Side-chain substitutions in a minibinder against Listeria innocua lin0497

A lone tyrosine, set on a helix among aliphatic residues and arginines, marked the binding site on the target, the UPF0291 protein lin0497 from Listeria innocua serovar 6a.

Target sequence: MKLLLKNINELAAKQKSEGLTAFEKERQAALRQEYLKKIRGTVQDNLHHVTIIDPLGDDVTPKKLKEIQAELRG

Starting binder: SLHIPYTPKKPGDEAATRKAAEPFLNEVRKSIKRNINDPDEQNFIFNEMKKITWSEFREIDKGLPPGTPYTIIIPNNMPDESQ

The two are predicted to dock like this:
Amino acid sequence: MKLLLKNINELAAKQKSEGLTAFEKERQAALRQEYLKKIRGTVQDNLHHVTIIDPLGDDVTPKKLKEIQAELRG
Amino acid sequence: SLHIPYTPKKPGDEAATRKAAEPFLNEVRKSIKRNINDPDEQNFIFNEMKKITWSEFREIDKGLPPGTPYTIIIPNNMPDESQ
């Protein structure tokens, strides 16, 4: 969402030019945690959908990873 | 998708796993830099993603016998939130 990033970047700019109130610091921390949660989810989704191929061309992706992938495809 | 050669030489080959993670981490870094203007925030977020990525690659290494030239295929679906 562009709005989340807009707010994060506006507060960072305000911090540098004017400083932040205690309320604004709390809001900044909450917004940063929301973005961190979002990108963590994206990174994990990519890494849970990996495929491992051996030299014979066979899929040797570990069973544990395949179970996670099956749950996410629901 | 990313197609990454991965040939661990021993069980727990941290150097091989971290090297294999670099192409994906470069894509993550690019996404963070597009979205976050503050360099200190960029570094904090990237270091957190690096820890997660290394942990996942370590789990992959645990499931794979060493000495074989594997190929890791990663979808590379990093959405562009800045557009």

The 83-residue minibinder laid two helices against the target's helical surface and paired its second strand with a target strand. All structures and outcomes here were computed by prediction, not measured, and real binding may differ. Residues below belong to the binder unless marked as the target's.

Mutant 1. Checked in silico, E56Q with T71W looked like an upgrade on the starting design. In helix 2, Q56 stayed against target L47 but exchanged a hydrogen bond to target H48 for one to target Q69. In the strand, W71 kept the backbone bond to target I53. Their contributions could not be separated, and both were carried forward.

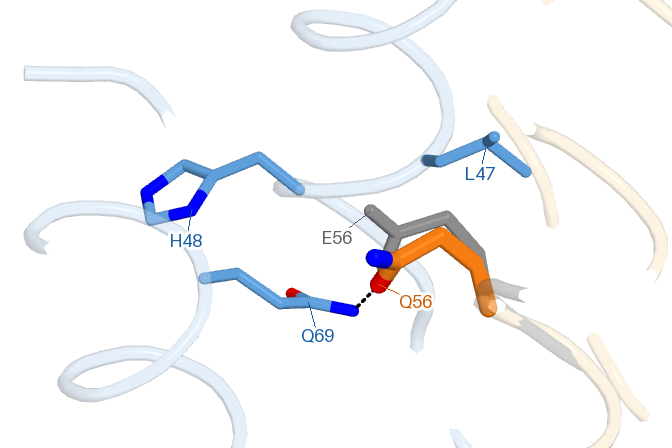
E56Q beside target L47, H48 and Q69, with the old side chain gray, the new one orange and target residues blue. In every panel, a dashed line is a polar contact in that particular model; a bond that most other predictions lack is treated as absent in the text.

Mutant 2. The likely effect of I52F, P69T and E81Y was stronger predicted binding. In helix 2, I52 had touched only target R40, whereas F52 also reached target V43 and Q44, plausibly covering more of that helix. In the loops, T69 loosened the contact with target P55, while Y81, replacing an unengaged glutamate, met target M1 and hydrogen-bonded to target T42. All three were kept.

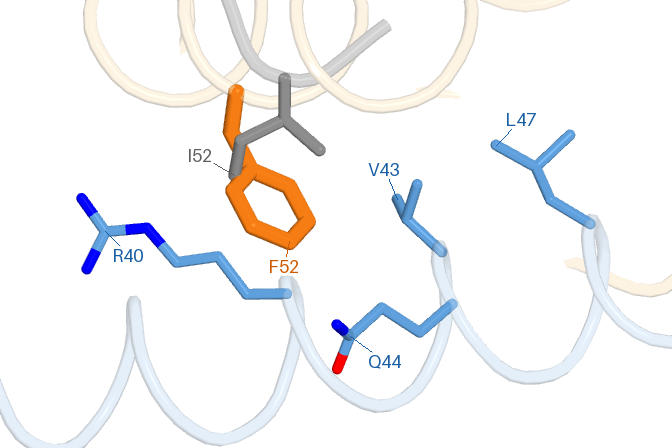
I52F with target R40, V43, Q44 and L47.

Mutant 3. The Q56Y, W71T and Y81D variant showed far poorer predicted binding than the best design so far. Y56 added a hydrogen bond to the backbone of target L47 and reached target L65, while T71 and D81 kept their predecessors' contacts. Elsewhere, D38 and D40 lost packing against target K16, but the contacts did not readily explain so large a drop. Mutant 2 was retained.

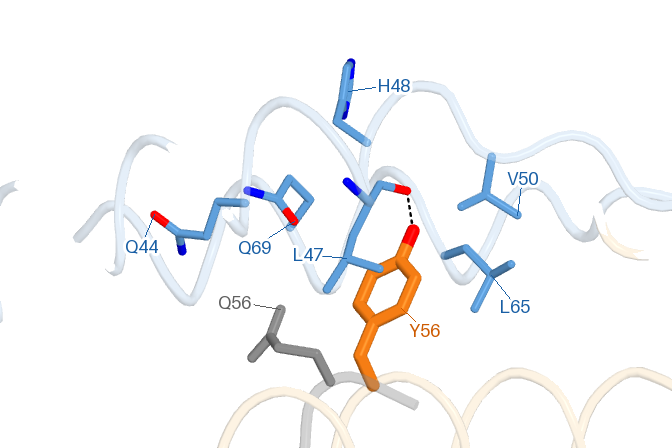
Q56Y with target L47, H48, L65 and Q69.

Mutant 4. In silico, V28W with N37Q looked like a probable downgrade. V28 in helix 1 had only grazed target V43, whereas W28 lay against target I39, T42 and V43. Loop residue Q37 still held target N9. The indole may have crowded its neighbors, since M78 left target T42 and N77 lost its backbone bond to target N46. Neither substitution was kept.

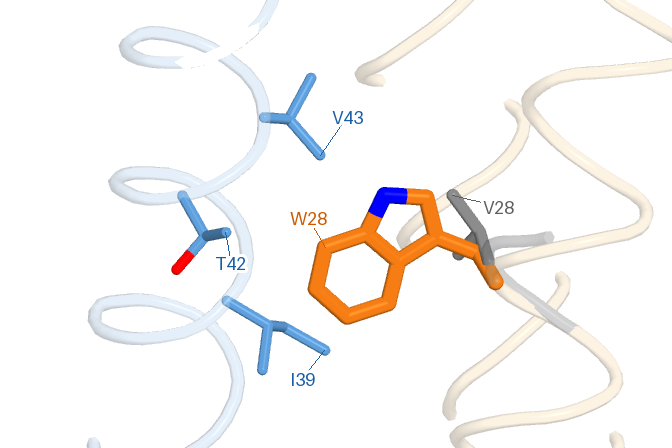
V28W with target I39, T42 and V43.

Mutant 5. The expected effect of F52Y with Y81D was weaker binding. Y52 retained target R40 and V43 but lost target Q44, and D81 stayed by target M1 without the tyrosine's hydrogen bond to target T42. Either loss could have contributed, and the pair was dropped.

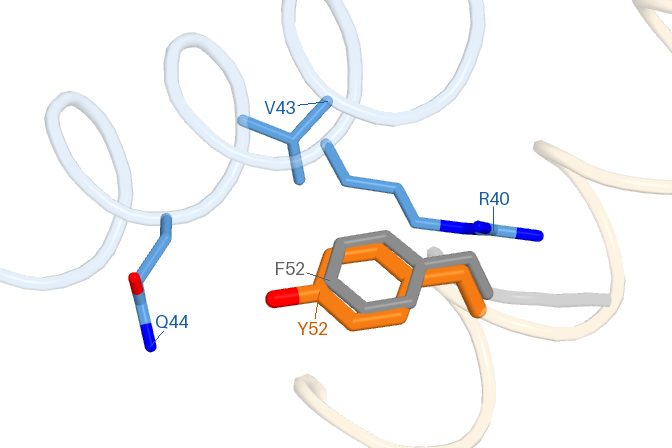
F52Y with target R40, V43 and Q44.

Mutant 6. The F44I and I72L variant showed slightly better predicted binding. I44 in helix 2 rested on target R32, as the phenylalanine had. In the strand, I72 had only skimmed target V50 and T51, whereas L72 settled against target I52, suggesting that leucine's shape reached this nonpolar patch more easily. The pair entered the best design so far.

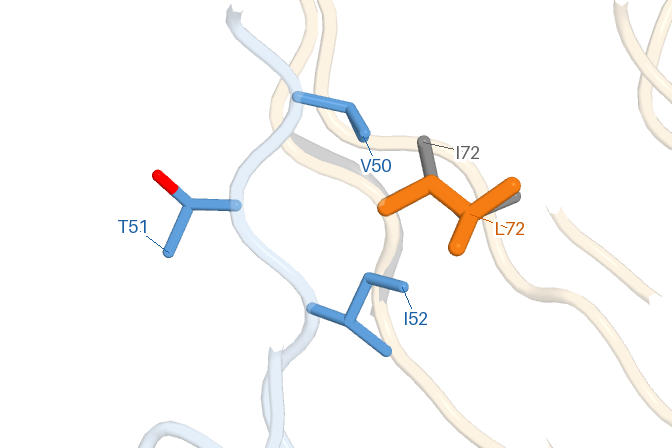
I72L with target V50, T51 and I52.

Mutant 7. Checked in silico, Q56L with W71T looked like a wash. L56 kept the glutamine's contact with target L47 and added target Q44. T71 preserved the bond to target I53, which runs between backbones and needs no particular side chain. Mutant 6 remained the reference.

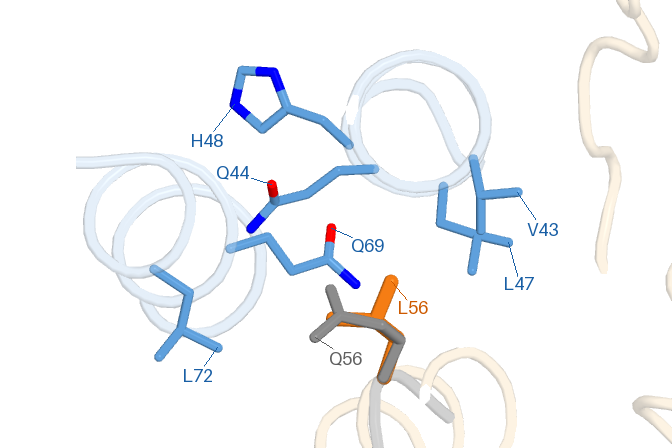
Q56L with target V43, Q44, L47 and H48.

Mutant 8. F52Y with P75S was expected to make binding neither stronger nor weaker. Y52 covered target R40 and V43, as F52 did in the best design so far, so the added hydroxyl seemed tolerated here. In the loop after the strand, S75 touched target N46 where proline had touched target H49. Neither was adopted.

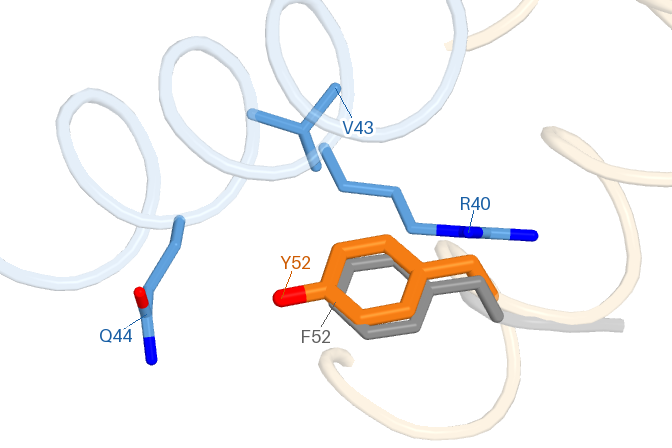
F52Y beside target R40, V43 and Q44.

Mutant 9. The N37S, I45Q and P75Y variant showed poorer modelled binding. S37 replaced packing against target N9 with an extra hydrogen bond, and Y75 reached target N46 as well as H49. In helix 2, I45 had spanned target R32 and Y35, but Q45 kept only the tyrosine. A polar amide may have been ill suited to this packed position, although its effect was not isolated. All three were discarded.

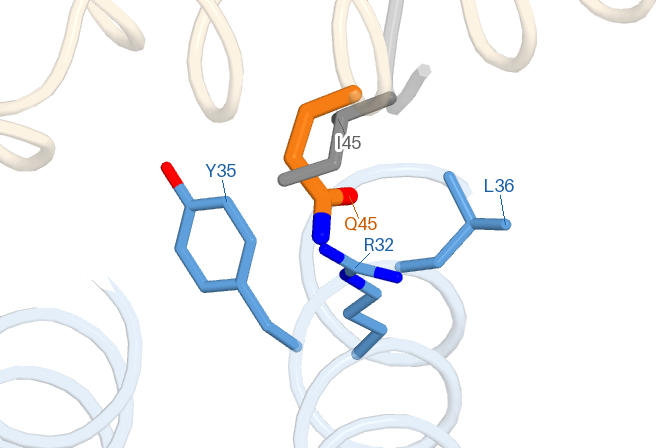
I45Q with target R32, Y35 and L36.

Mutant 10. In silico, F52Y with T53I looked like a downgrade. Y52 kept the ring's contacts and added a hydrogen bond to the backbone of target R40. Its helix neighbor I53 pressed on target V43, which threonine had scarcely reached. However, I74 and N77 lost contacts with target N46, perhaps because the added bulk shifted the fit. The pair was set aside.

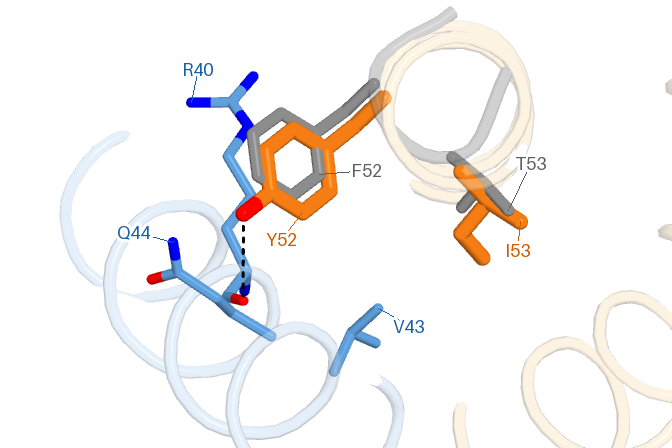
F52Y and T53I with target R40, V43 and Q44.

Mutant 11. The expected effect of F24M with I73Q was essentially no change in binding. In helix 1, M24 kept target V43 and L47 but lost target N46, suggesting that another nonpolar side chain could stand in for the ring. Q73 maintained the strand's backbone pairing with target T51. Neither was carried forward.

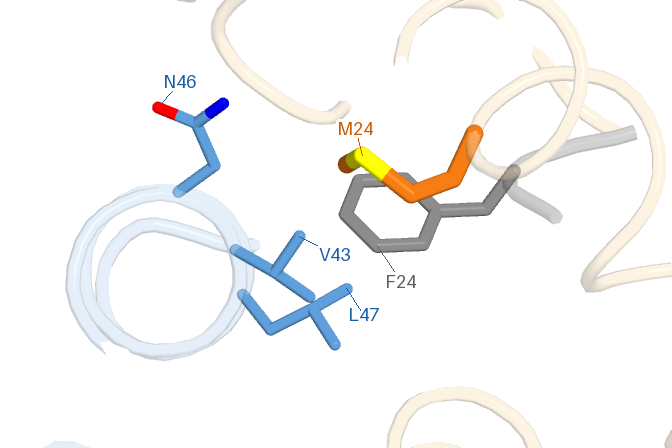
F24M with target V43, N46 and L47.

Mutant 12. The P23G and Y81D variant showed about the same predicted binding. Position 23 in helix 1 made no lasting target contact as either residue. D81 kept target M1 but gave up the tyrosine's contact with target L5, so the ring appeared dispensable in this setting. Mutant 6 stayed the best design so far.

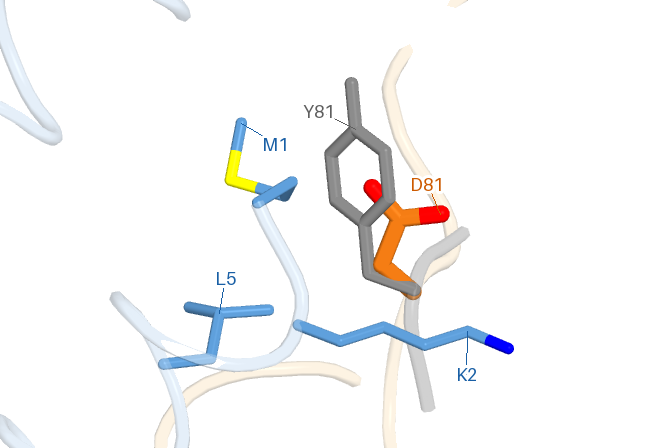
Y81D with target M1, K2 and L5.

Mutant 13. Checked in silico, W71S with L72I looked neutral. S71 retained the backbone bond to target I53, while I72 withdrew from target I52 to a glancing contact with target V50 and T51. Any advantage of leucine was therefore probably small or dependent on its neighbors. The pair was not kept.

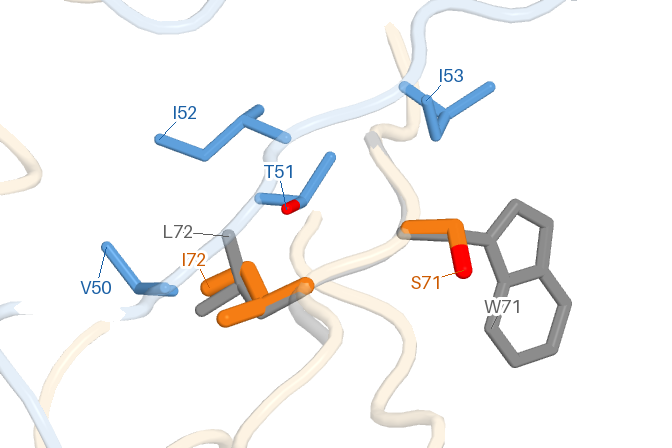
W71S and L72I with target V50, T51, I52 and I53.

Mutant 14. I44V with P79Y was expected to leave binding much as it was. The smaller V44 still reached target R32, whereas loop residue Y79 lost the proline's contact with target T42 and found no stable replacement. Both positions seemed tolerant, but neither substitution was adopted.

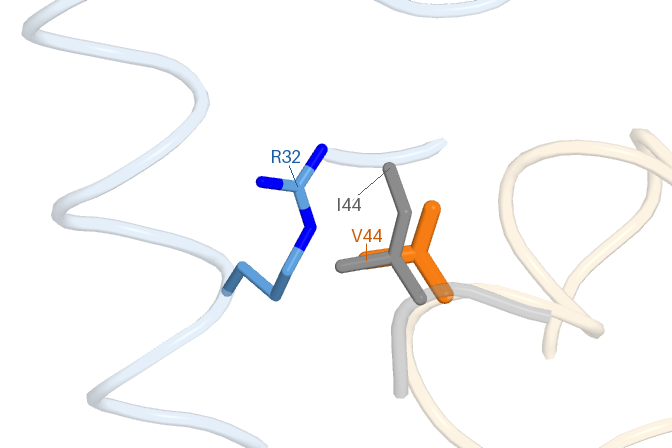
I44V with target R32.

Mutant 15. The F52W and P75T variant showed poorer predicted binding. W52 added target Q44 to the contacts with target R40 and V43, while T75 only brushed target N46 and H49, loosening the proline's hold on the latter. F24, I60 and P79 also lost contacts. A bulkier ring or a more flexible loop could have disturbed the fit, and both were dropped.

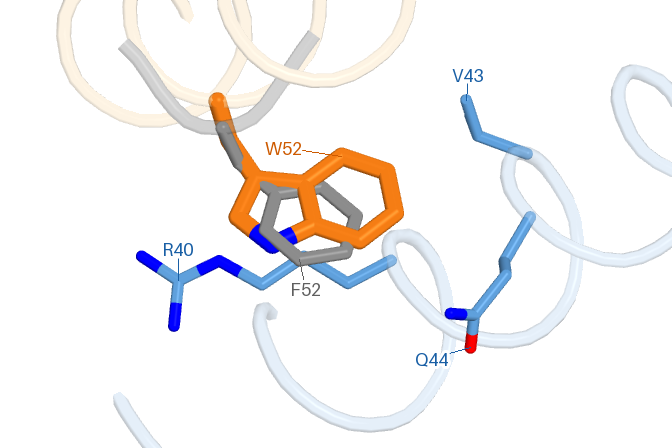
F52W with target R40, V43 and Q44.

Mutant 16. In silico, V28I, D40Q and F52E together looked like a downgrade. I28 made firmer contact with target V43, but in helix 2, Q40 reduced a salt bridge with target K16 to a hydrogen bond. E52 hydrogen-bonded to target Q44 and abandoned the ring's packing against target R40 and V43. Lost charge pairing and lost nonpolar coverage were both plausible causes. None was kept.

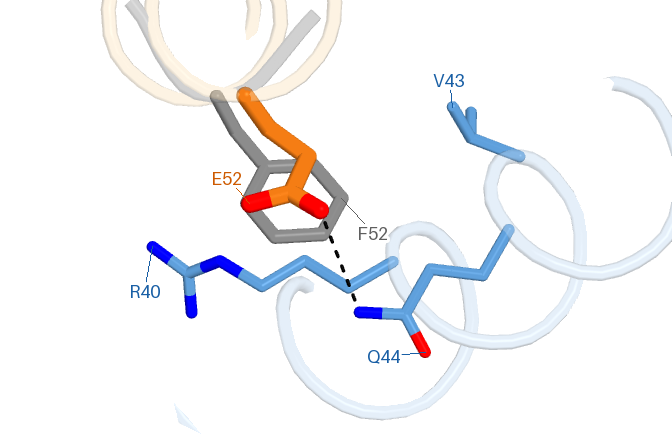
F52E with target R40, V43 and Q44.

Mutant 17. The expected effect of I74F with M78F was neither stronger nor weaker binding. In the strand, F74 kept target L47 and V50 but released target N46. In the following loop, F78 picked up that asparagine while staying on target T42. The larger side chains seemed mainly to redistribute contacts and were not retained.

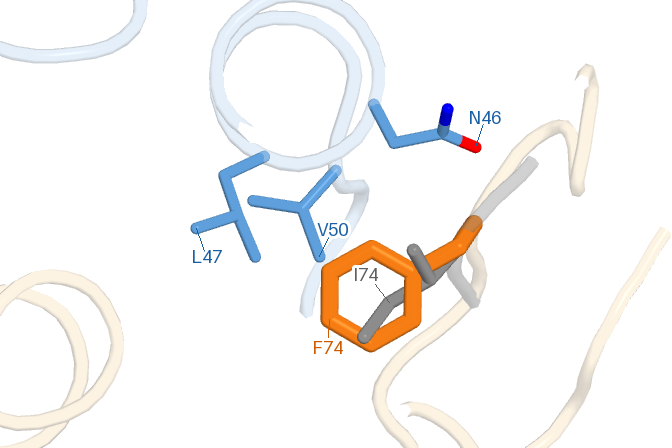
I74F with target N46, L47 and V50.

Mutant 18. The D61L and W71T variant showed better predicted binding. D61 in helix 2 had no stable target partner, whereas L61 lightly touched target I52. T71 kept the backbone bond to target I53. Because earlier mutants containing W71T had brought no gain, removing a charge beside a nonpolar patch was the likelier cause, though the contacts changed too little to establish this. Both were carried forward.

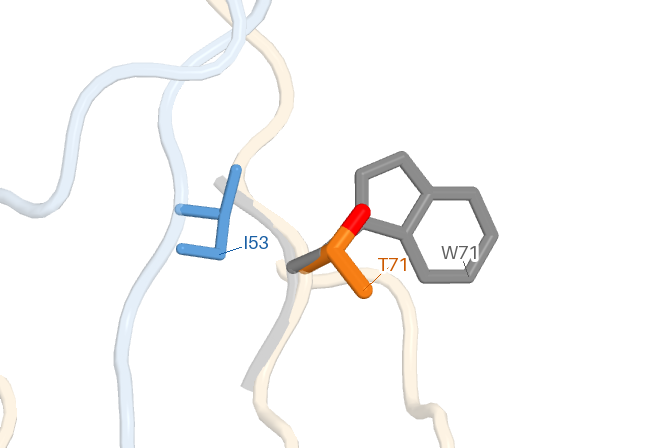
W71T with target I53.

Mutant 19. Checked in silico, E48Q with M49F looked like a large downgrade. In helix 2, Q48 stayed on target L36 but lost the salt bridge to target R40. M49 had fitted among target L36, I39, R40 and V43, and F49 no longer reached the leucine. The missing charge, a rigid ring in place of a flexible chain, or both may have been responsible. The pair was rejected.

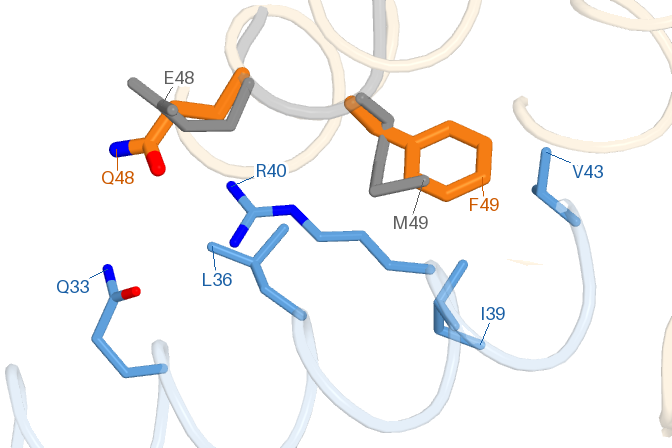
M49F and E48Q with target L36, I39, R40 and V43.

Mutant 18 was the best design overall, with a confidently modelled interface and far better predicted binding than the start. It carried F44I, I52F, E56Q, D61L, P69T, I72L and E81Y, with position 71 back at threonine.

Final binder: SLHIPYTPKKPGDEAATRKAAEPFLNEVRKSIKRNINDPDEQNIIFNEMKKFTWSQFREILKGLPPGTTYTLIIPNNMPDYSQ

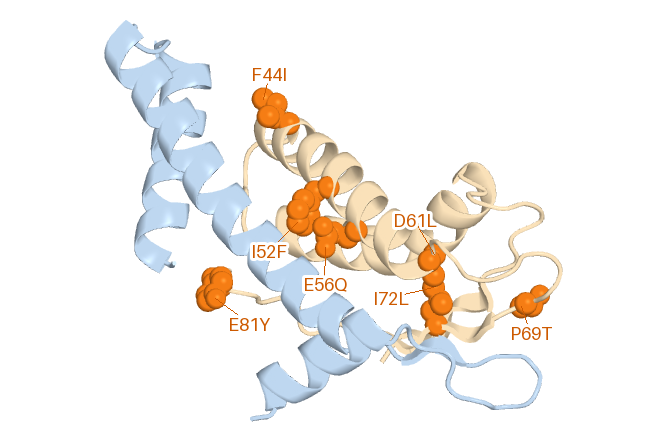
The final complex, with the target pale blue, the binder pale orange and side chains that differ from the start as orange spheres.

The predictions favored a nonpolar binder face along the target's helices: aliphatic I45 on target Y35, flexible M49 among target L36, I39 and V43, F52 over target R40 and V43, and phenylalanine or methionine at position 24 against target L47. Acidic side chains bordered this face, with D38 and D40 pairing with target K16, E41 with target R32, and E48 with target R40. Positions 71 and 73 bonded to the target strand through their backbones and accepted varied side chains, while the favored design placed leucines at 61 and 72 near target I52.

The predictions disfavored mutants that neutralized position 40 or 48, put a polar residue at 45, put glutamate or tryptophan at 52, or enlarged 49 or 53. The combination of Y56, T71 and D81 also fared badly, and the mutant with tryptophan at 28 was probably worse. Because every substitution came with others, these cautions apply most firmly to the combinations tested. Overall, the target appeared to want a closely fitting nonpolar core with its salt bridges and strand pairing intact.